# Reading a binder interface on the Clostridium biotin carboxyl carrier protein

The target is the biotin carboxyl carrier protein of acetyl-CoA carboxylase, from Clostridium.

Target sequence: MDINILKKIINQMEQSSISYLEYKDSNISLKLAMQKKHNINDEIACTIKNKDIYLIKSKYVGIVKIIDNESHQSFVTLGQMVEIGDLLCVIEYLNLFIQIKSCVCGYVSEICVKNQSMIQYGEVLFKIVM

Starting binder design: GSGYYEYLLELEVPIPKKPGESLIFHINFDEDEVVIWDEKDKKEITYKEFKKILKENGVEKSVIKTAEKIIDIIANSAIKNGNKIKAKYKN

Structure prediction before any mutation:
Amino acid sequence: MDINILKKIINQMEQSSISYLEYKDSNISLKLAMQKKHNINDEIACTIKNKDIYLIKSKYVGIVKIIDNESHQSFVTLGQMVEIGDLLCVIEYLNLFIQIKSCVCGYVSEICVKNQSMIQYGEVLFKIVM
Amino acid sequence: GSGYYEYLLELEVPIPKKPGESLIFHINFDEDEVVIWDEKDKKEITYKEFKKILKENGVEKSVIKTAEKIIDIIANSAIKNGNKIKAKYKN
């Protein structure tokens, strides 16, 4: 594997909409996912001044849990109001339970994935109307 | 501007003496840390443990070096893009 080529590809991904890379040879295989992180703006949180739709995308590969194993209820339902930090689902990944929390305030307009389905990086999990 | 990148890396390294078997690691480069997850043992490991596991499974030194360089490139890209990862994760 040419490491200088990997560096150039990563730089190009950072300057584009491409966020996922796979490479494989006889010695090593890599899958690389990237996501730009932003500060959450509390001023847009609980007031829907603009009918913008925010996409909650997974930053992890794994198996999504929409239903809480303990309560046997969905973590959120359609039309439910959510605030910044509210738990939306869990991604099970190598025995990790990765909590996916809302980064915006709004109403859940769509749950885009089925409970216990396999999730790829960048897959849309929820649509939130702000 | 006012952000950072999260990088999620899955490394798969074939085990030389066990055809069809691989070591698989999931590495998250977050705002201020690097988290390495060993799929086989189902636990978080240190960078030193990551290298030790590769060596103990007979992975060639050149392949281990390549894996180290991959992690270095991603960590350095993260730092350039605003992450606050410290080199101490290699300790």

Every structure and every verdict on binding below is computed, not measured in an experiment.

## L11N and T66M

The starting design serves as the first template. What happens when the binder's Leu11, in its first strand, becomes asparagine (L11N) and Thr66, in its second helix, becomes methionine (T66M)?

Predicted binding is far weaker, so the template stays. In the template, Leu11 packs against the target's Ile28 and Leu30, while Thr66 rests on the target's Met1. The candidate has no reliably modelled pose, so its new contacts can't be read. One likely factor is polarity: asparagine is a poor match for two greasy neighbors. The effect of T66M can't be separated from it.

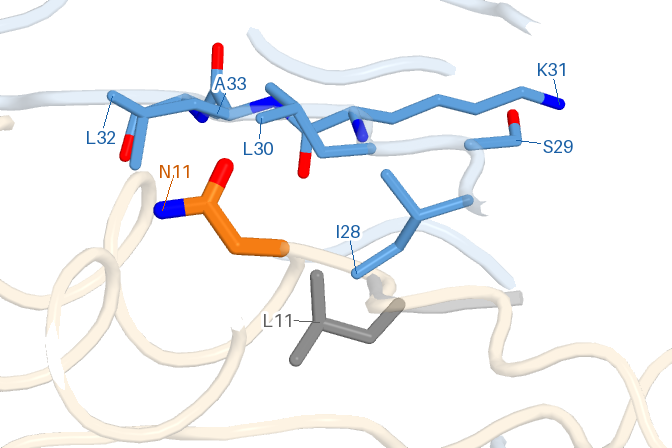
Close-up of L11N, with the variant laid onto the earlier design's pose: the old side chain is gray, the new one orange, and the target's residues, including Ile28 and Leu30, are blue. Here and below, any dashes link polar atoms that lie close in one sampled model; the text goes by what most predictions agree on, which may be fewer bonds.

## G3S, A67L and I73V

Take the same template and change three binder residues: Gly3 in the N-terminal loop to serine (G3S), and Ala67 and Ile73 in the second helix to leucine and valine (A67L, I73V). Does the candidate move up or down?

It ranks lower, and the template is kept. Ser3 makes only glancing contact near the target's Lys37, much as Gly3 does. Leu67 now packs on the target's Ile28, which Ala67 only grazes. Val73 keeps contact with the target's Lys7 but trades Ile3 for Leu6. Elsewhere, the binder's Leu11 and Val13 both lose their packing on Ile28, and Tyr5 loses its hydrogen bond to the backbone of Glu14. Perhaps the larger Leu67 crowds the strand residues that share Ile28, though three mutations arrive together and none can be singled out.

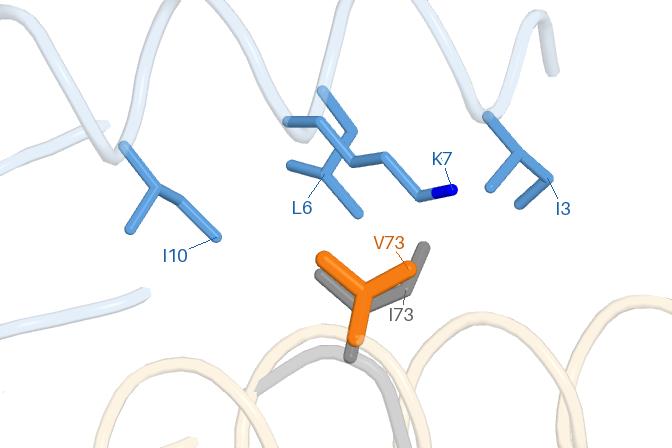
Close-up of I73V beside the target's Ile3, Leu6, Lys7 and Ile10.

## Y4R, I70Y and I73A

Now the binder's Tyr4, in the N-terminal loop, becomes arginine (Y4R), while two helix residues change: Ile70 to tyrosine (I70Y) and Ile73 to alanine (I73A). How does this candidate compare with the starting design?

It outperforms the template in silico and becomes the new template, carrying all three mutations. Arg4 keeps the backbone pairing with the target's Lys37 but gives up the tyrosine's packing there. Tyr70 still covers Met1, Leu6 and Leu30, adds Ile28, and makes a hydrogen bond to the backbone of Met1. Ala73 only grazes the target's helix, where Ile73 had packed on Ile3 and Lys7. Nearby, the binder's Ser77 and Lys80 now engage the target's Glu14, Lys80 through a salt bridge. Tyrosine's mix of ring and hydroxyl plausibly suits the spot at 70, but the gain belongs to the set.

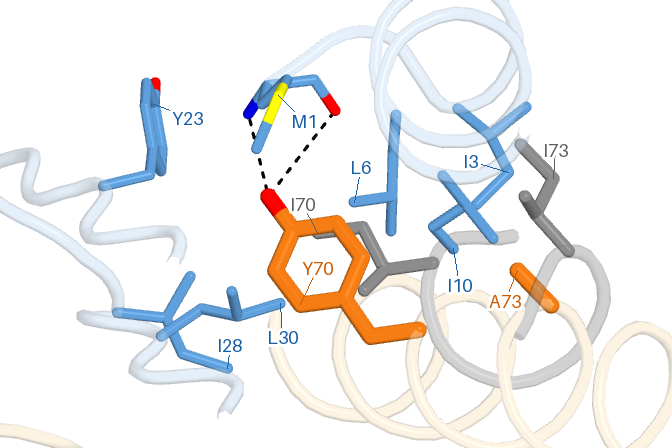
Close-up of I70Y and I73A with the target's Met1, Ile3, Leu6, Ile10, Tyr23, Ile28 and Leu30.

## G1W and Y5V

From this new template, Gly1 at the binder's N-terminus becomes tryptophan (G1W), and Tyr5 in the first strand becomes valine (Y5V). Can the end of the chain and the start of the strand take these changes?

The candidate ranks far lower, leaving the template in place. Tyr5 had packed on the target's Met34, Gln35 and Lys36 and bonded to the backbone of Glu14; Val5 merely brushes Gln35 and Lys37. Trp1 finds no lasting contact with the target, and the whole binder shifts in the model. Valine is smaller and has neither ring nor hydroxyl, which probably contributes, although G1W may matter too.

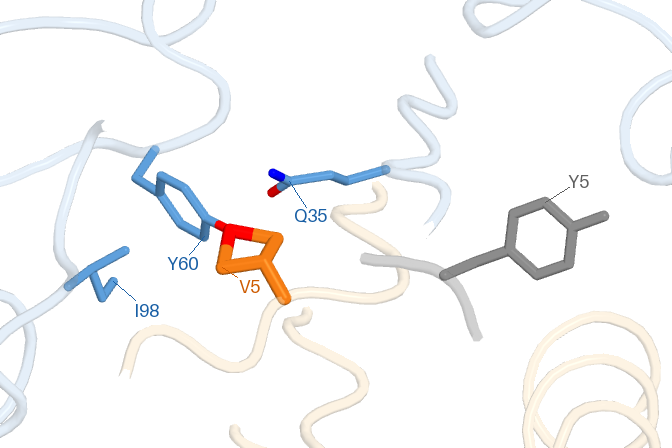
Close-up of Y5V, with the old binder laid onto the new pose, near the target's Gln35, Tyr60 and Ile98.

## Y5F and E6R

Suppose Tyr5 instead becomes phenylalanine (Y5F), and its strand neighbor Glu6 becomes arginine (E6R). One mutation removes a hydroxyl; the other reverses a charge. What is the net effect?

Predicted binding is about the same, so the template is retained. Phe5 loses the hydrogen bond to Glu14 but still packs on the target's Glu14, Met34 and Lys36. Arg6 keeps its backbone pairing with Gln35, loses the salt bridge with Lys37, and reaches across Lys37, Lys59, Tyr60 and Tyr121, with a hydrogen bond to the backbone of Lys59. The binder's Asp30 also picks up a salt bridge with Lys37. It may be that the ring at position 5 counts for more than its hydroxyl, but a gain from one mutation could be hiding a loss from the other.

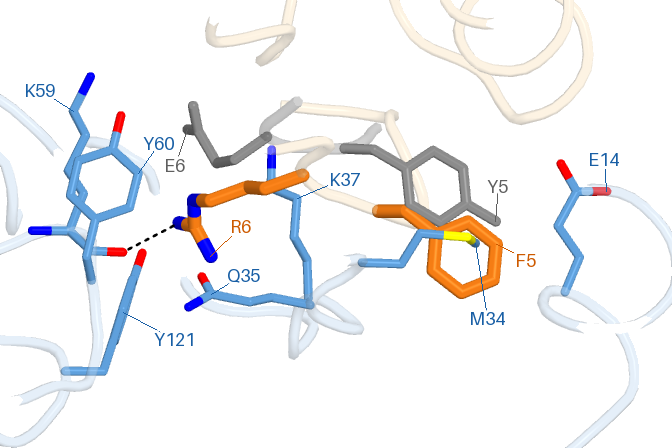
Close-up of Y5F and E6R with the target's Glu14, Met34, Gln35, Lys37, Lys59, Tyr60 and Tyr121.

## P14D and A73R

Pro14 sits at the far end of the binder's first strand, and Ala73 faces the target's helix. What if they become aspartate (P14D) and arginine (A73R)?

This candidate underperforms the template in silico. Asp14 gains a backbone pairing with the target's Asn27 and packs on it, where Pro14 had made only light contact. Arg73 packs on Ile3, Leu6 and Lys7, yet brings its positive charge close to that lysine. The binder's Ser77 also loses its hydrogen bond to Glu14. Repulsion between the like charges is a reasonable suspect, though P14D remains entangled in the result.

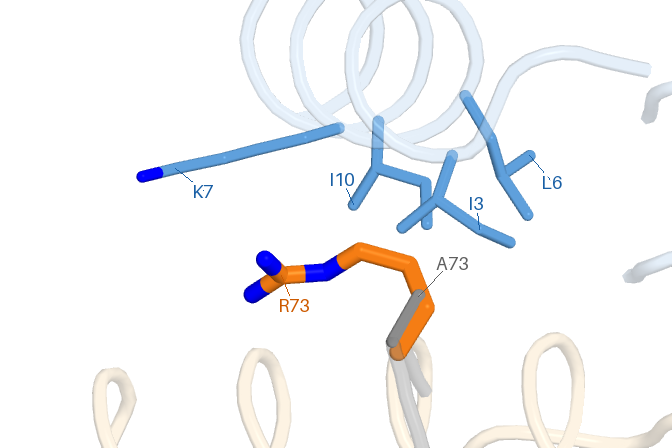
Close-up of A73R against the target's Ile3, Leu6, Lys7 and Ile10.

## R4Y and A67L

Here Arg4 returns to the tyrosine of the starting design (R4Y), and Ala67 again becomes leucine (A67L), this time in the improved template. Does the combination help?

Predicted binding is far weaker, and the template remains. Tyr4 keeps the backbone pairing with the target's Lys37 and packs on that residue again. Leu67 packs on Ile28. Both positions therefore touch the target more than before, but the pose shifts, and the binder's Val13 loses its own hold on Ile28. The contacts alone don't account for so large a drop, nor do they show which mutation is responsible.

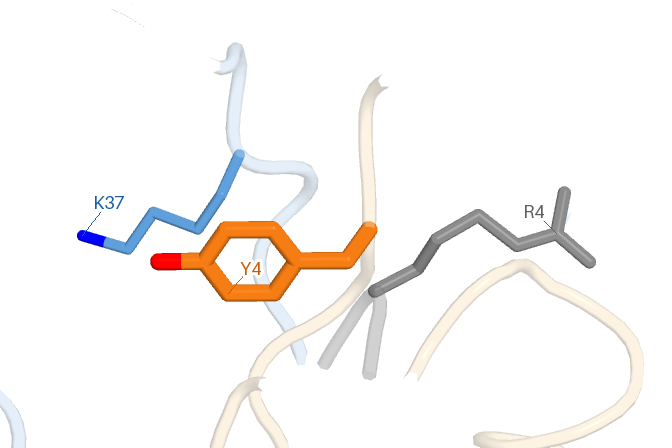
Close-up of R4Y at the target's Lys37.

## L8F and V59S

Consider a larger side chain in the middle of the binder's first strand, Leu8 to phenylalanine (L8F), paired with Val59 to serine (V59S) in a loop. Where does this candidate land?

It lands lower than the template, which carries on unchanged. Phe8 keeps the backbone pairing with the target's Ala33 and packs on Ala33, Tyr60 and Ile98. Position 59 has no lasting contact with the target before or after. The binder's Tyr5 stops packing on Gln35, while Trp37 gains contact with Leu87 and Gln99. The added contacts give no clear reason for the decline, a reminder that a fuller interface need not score as a better one.

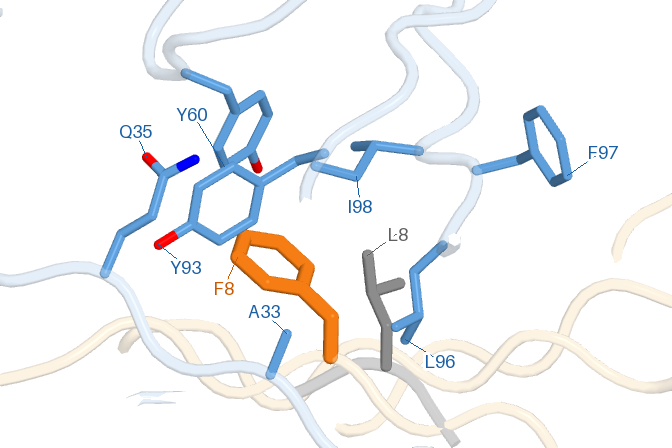
Close-up of L8F among the target's Ala33, Gln35, Tyr60, Tyr93, Leu96, Phe97 and Ile98.

## R4H and L11I

Histidine replaces Arg4 (R4H), and isoleucine replaces Leu11 (L11I), a swap between two greasy side chains of equal size. Is this gentle enough to pass?

The candidate ranks far lower. His4 preserves the backbone pairing with the target's Lys37 and packs on it. Ile11 packs on Ile28, whereas Leu11 in the template packs on Leu30. Tyr5 loses Gln35, but Tyr7 gains Leu32. These changes look too modest to explain the size of the fall, and the two mutations can't be told apart.

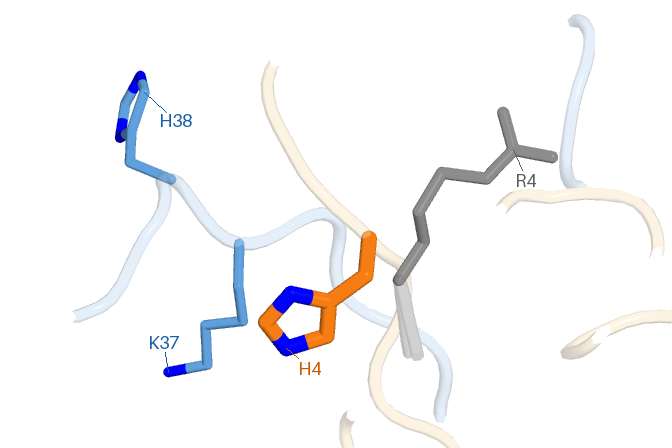
Close-up of R4H with the target's Lys37 and His38.

## G1D and V63R

What if charge is added at two edges of the binder, with Gly1 becoming aspartate (G1D) and Val63, at the second helix, becoming arginine (V63R)?

Predicted binding is weaker, and the template holds its place. Asp1 makes no stable contact. Arg63 still packs on the target's Asn27, as Val63 does, and adds a hydrogen bond to that residue's backbone. The binder's Thr66 and Lys80 also gain contacts, with Ile28 and Asn11 respectively. Nothing in this list of contacts explains the lower rank.

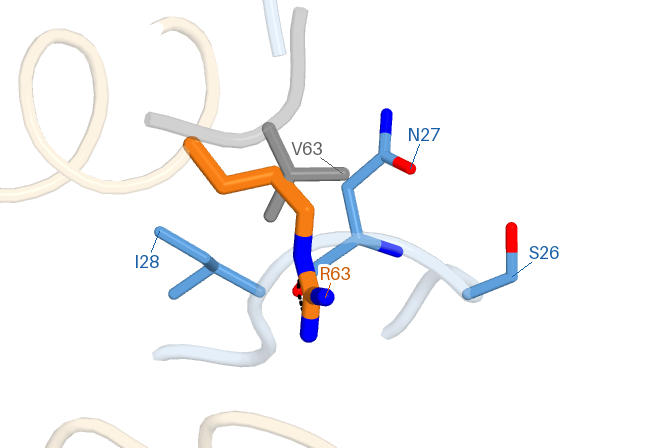
Close-up of V63R near the target's Ser26, Asn27 and Ile28.

## E6M, E12G and P14E

Three mutations now fall along the binder's first strand: Glu6 to methionine (E6M), Glu12 to glycine (E12G) and Pro14 to glutamate (P14E). Does the strand still do its work?

Less well, by prediction: the candidate underperforms the template. Met6 swaps the salt bridge with the target's Lys37 for packing on Gln35, Tyr60 and Ile98. Gly12 keeps its backbone pairing with Ser29, and Glu14 gains one with Asn27. Meanwhile, Leu11 lets go of Leu30 and Val13 lets go of Ile28. That loss of greasy packing may be part of the cost. Losing the salt bridge at position 6 is a weaker explanation, since E6R also gave it up and held level alongside Y5F.

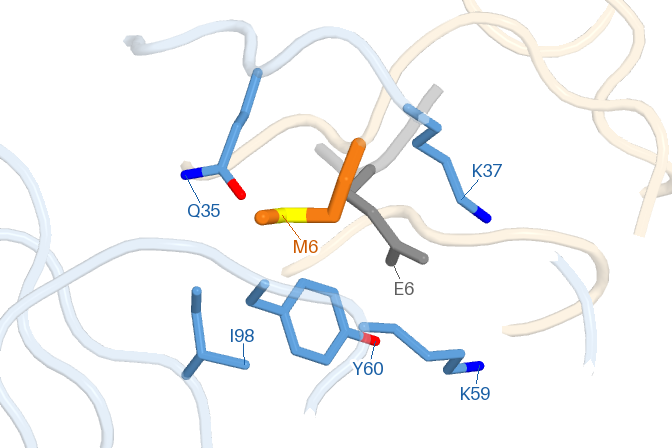
Close-up of E6M with the target's Gln35, Lys37, Lys59, Tyr60 and Ile98.

## V63A and A67V

On the second helix, Val63 shrinks to alanine (V63A) while Ala67 grows to valine (A67V). Does the trade balance?

It doesn't: predicted binding is far weaker. Ala63 loses touch with the target's Asn27, presumably because it is too small to reach. Val67 packs on Ile28, but the binder's Val13 gives up its contact with the same residue. Leu8, Leu9 and Leu11 all gain packing, so the contacts leave the scale of the drop unexplained.

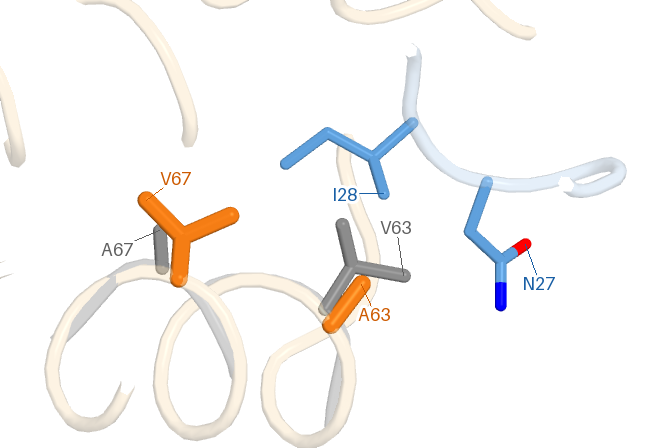
Close-up of V63A and A67V beside the target's Asn27 and Ile28.

## Y7N, E10M and L11E

Three more residues of the first strand change at once: Tyr7 to asparagine (Y7N), Glu10 to methionine (E10M) and Leu11 to glutamate (L11E). What becomes of the interface?

The candidate ranks far lower, and no trustworthy pose emerges. In the template, Tyr7 packs on the target's Met34, Glu10 forms a salt bridge with Lys31, and Leu11 packs on Leu30. Placing a charged glutamate where leucine met leucine is probably unfavorable, but each of the three mutations disturbs an existing contact, and their shares are unknown.

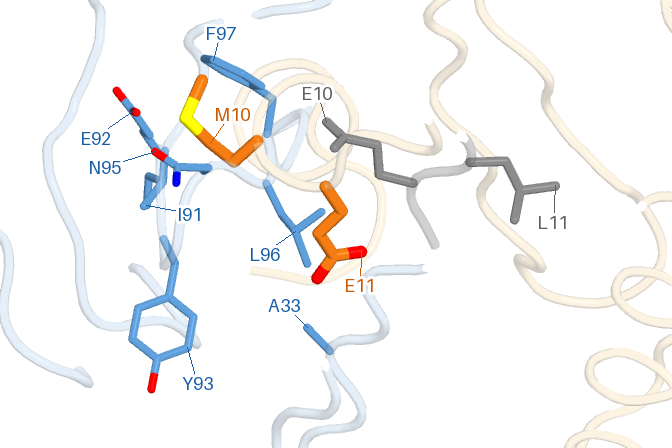
Close-up of E10M and L11E, with the variant laid onto the earlier design's pose, near the target's Ala33, Ile91, Glu92, Tyr93, Asn95, Leu96 and Phe97.

## E6R and L9I

E6R returns, now without Y5F and joined by Leu9 to isoleucine (L9I), also in the first strand. How does it fare this time?

It ranks higher than the template and replaces it, so both mutations are carried forward. Arg6 keeps the backbone pairing with the target's Gln35 and packs on Lys37 and Tyr60, even though its charge matches that of Lys37. Ile9 touches Leu30 and its neighbors only lightly. Around them, Leu8 packs on Ala33, Leu11 regains Ile28, and Asp30 forms a salt bridge with Lys37. That opposite charge may offset the arginine's. Whether E6R or L9I brings the gain stays open.

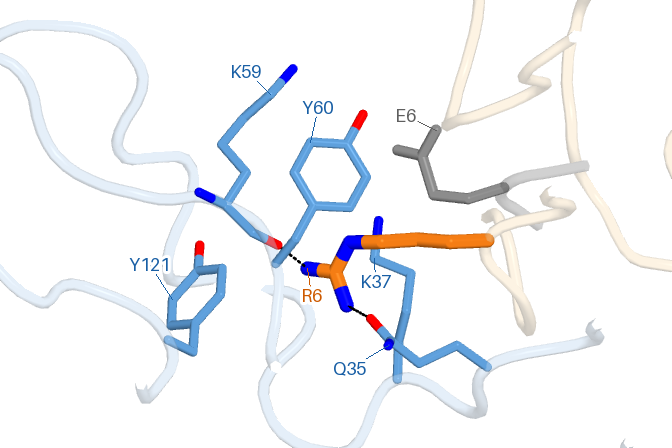
Close-up of E6R with the target's Gln35, Lys37, Lys59, Tyr60 and Tyr121.

## Y5T and A73G

With this newer template, Tyr5 becomes threonine (Y5T) and Ala73 becomes glycine (A73G). Can a small hydroxyl side chain stand in for tyrosine?

The candidate underperforms by a wide margin in silico. Thr5 does hydrogen-bond to the target's Glu14 and packs on Glu14, Met34 and Lys36. It has no aromatic ring, however, which may matter here. Gly73 barely meets the target's helix, and the binder's Ser77 and Lys80 both lose their links to Glu14. Either mutation could be behind those losses.

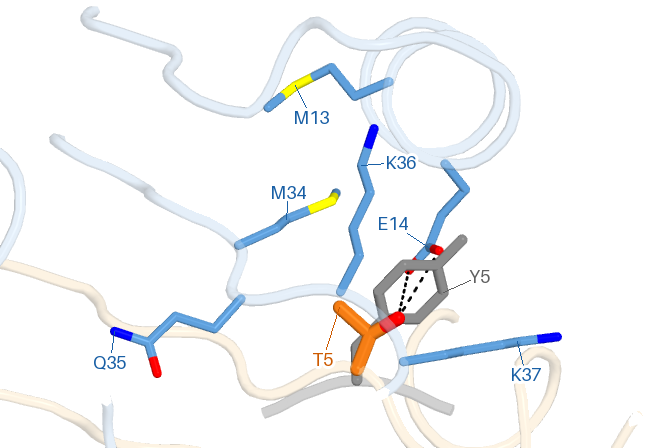
Close-up of Y5T with the target's Met13, Glu14, Met34, Gln35, Lys36 and Lys37.

## E44F and Y70V

Finally, Glu44 in the binder's fourth strand becomes phenylalanine (E44F), and Tyr70 in the second helix becomes valine (Y70V). What do these two positions contribute?

Predicted binding is far weaker, so the template stands. Phe44 makes no stable contact, and the salt bridge between Glu44 and the target's Lys101 is gone. Val70 still packs on Met1, Leu6 and Leu30 but loses Ile3, Ile28 and the hydrogen bond to Met1's backbone. The pose shifts as well. Lost charge pairing and lost tyrosine contacts are both plausible causes.

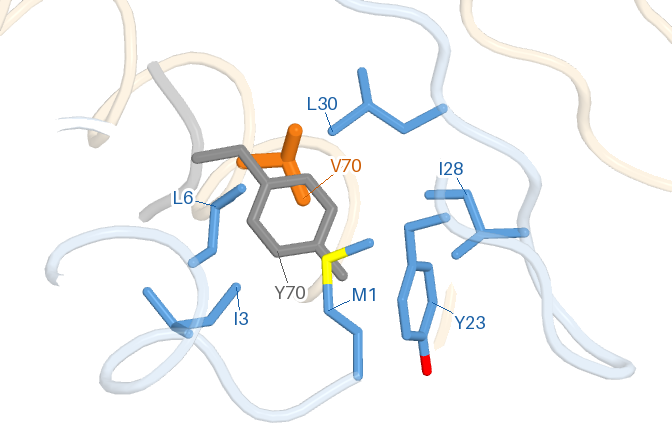
Close-up of Y70V with the target's Met1, Ile3, Leu6, Tyr23, Ile28 and Leu30.

## The best design

The overall best is the candidate that combines E6R and L9I with the earlier Y4R, I70Y and I73A. Its predicted binding is far stronger than that of the starting design.

Best design: GSGRYRYLIELEVPIPKKPGESLIFHINFDEDEVVIWDEKDKKEITYKEFKKILKENGVEKSVIKTAEKYIDAIANSAIKNGNKIKAKYKN

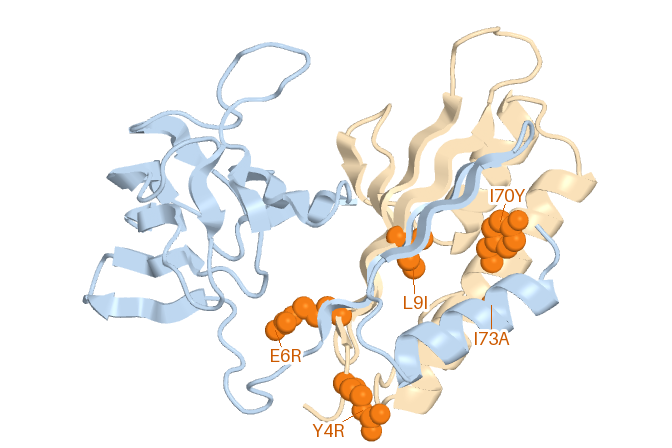
The whole final complex, with the target pale blue, the binder pale orange, and the side chains that differ from the start shown as orange spheres.

## What this target wants from a binder

The predictions favor a first strand that pairs backbone to backbone with the target's edge, from Ser29 to Lys37, and a second helix that covers Met1, Ile3 and Leu6. On the strand, position 11 favors leucine: asparagine, glutamate and even isoleucine all come with large drops, though never alone. Position 5 favors an aromatic ring, since phenylalanine holds level while valine and threonine fall far behind. Position 6 accepts arginine, and position 4 does best with it; tyrosine and histidine there rank lower in company.

On the helix, tyrosine is favored at 70 and alanine at 73, where valine, arginine and glycine all appear in weaker candidates. Position 67 is best left as alanine, and 63 as valine. Charge should complement the target: acids at binder positions 10, 30, 31 and 44 face its lysines, while Lys80 faces its Glu14.

What to avoid, on these predictions, is polarity against Ile28 and Leu30, positive charge beside Lys7, and bulk added merely to gain contact, as at 8 and 67. Most of these lessons come from combined mutations, so they are leads to test one at a time.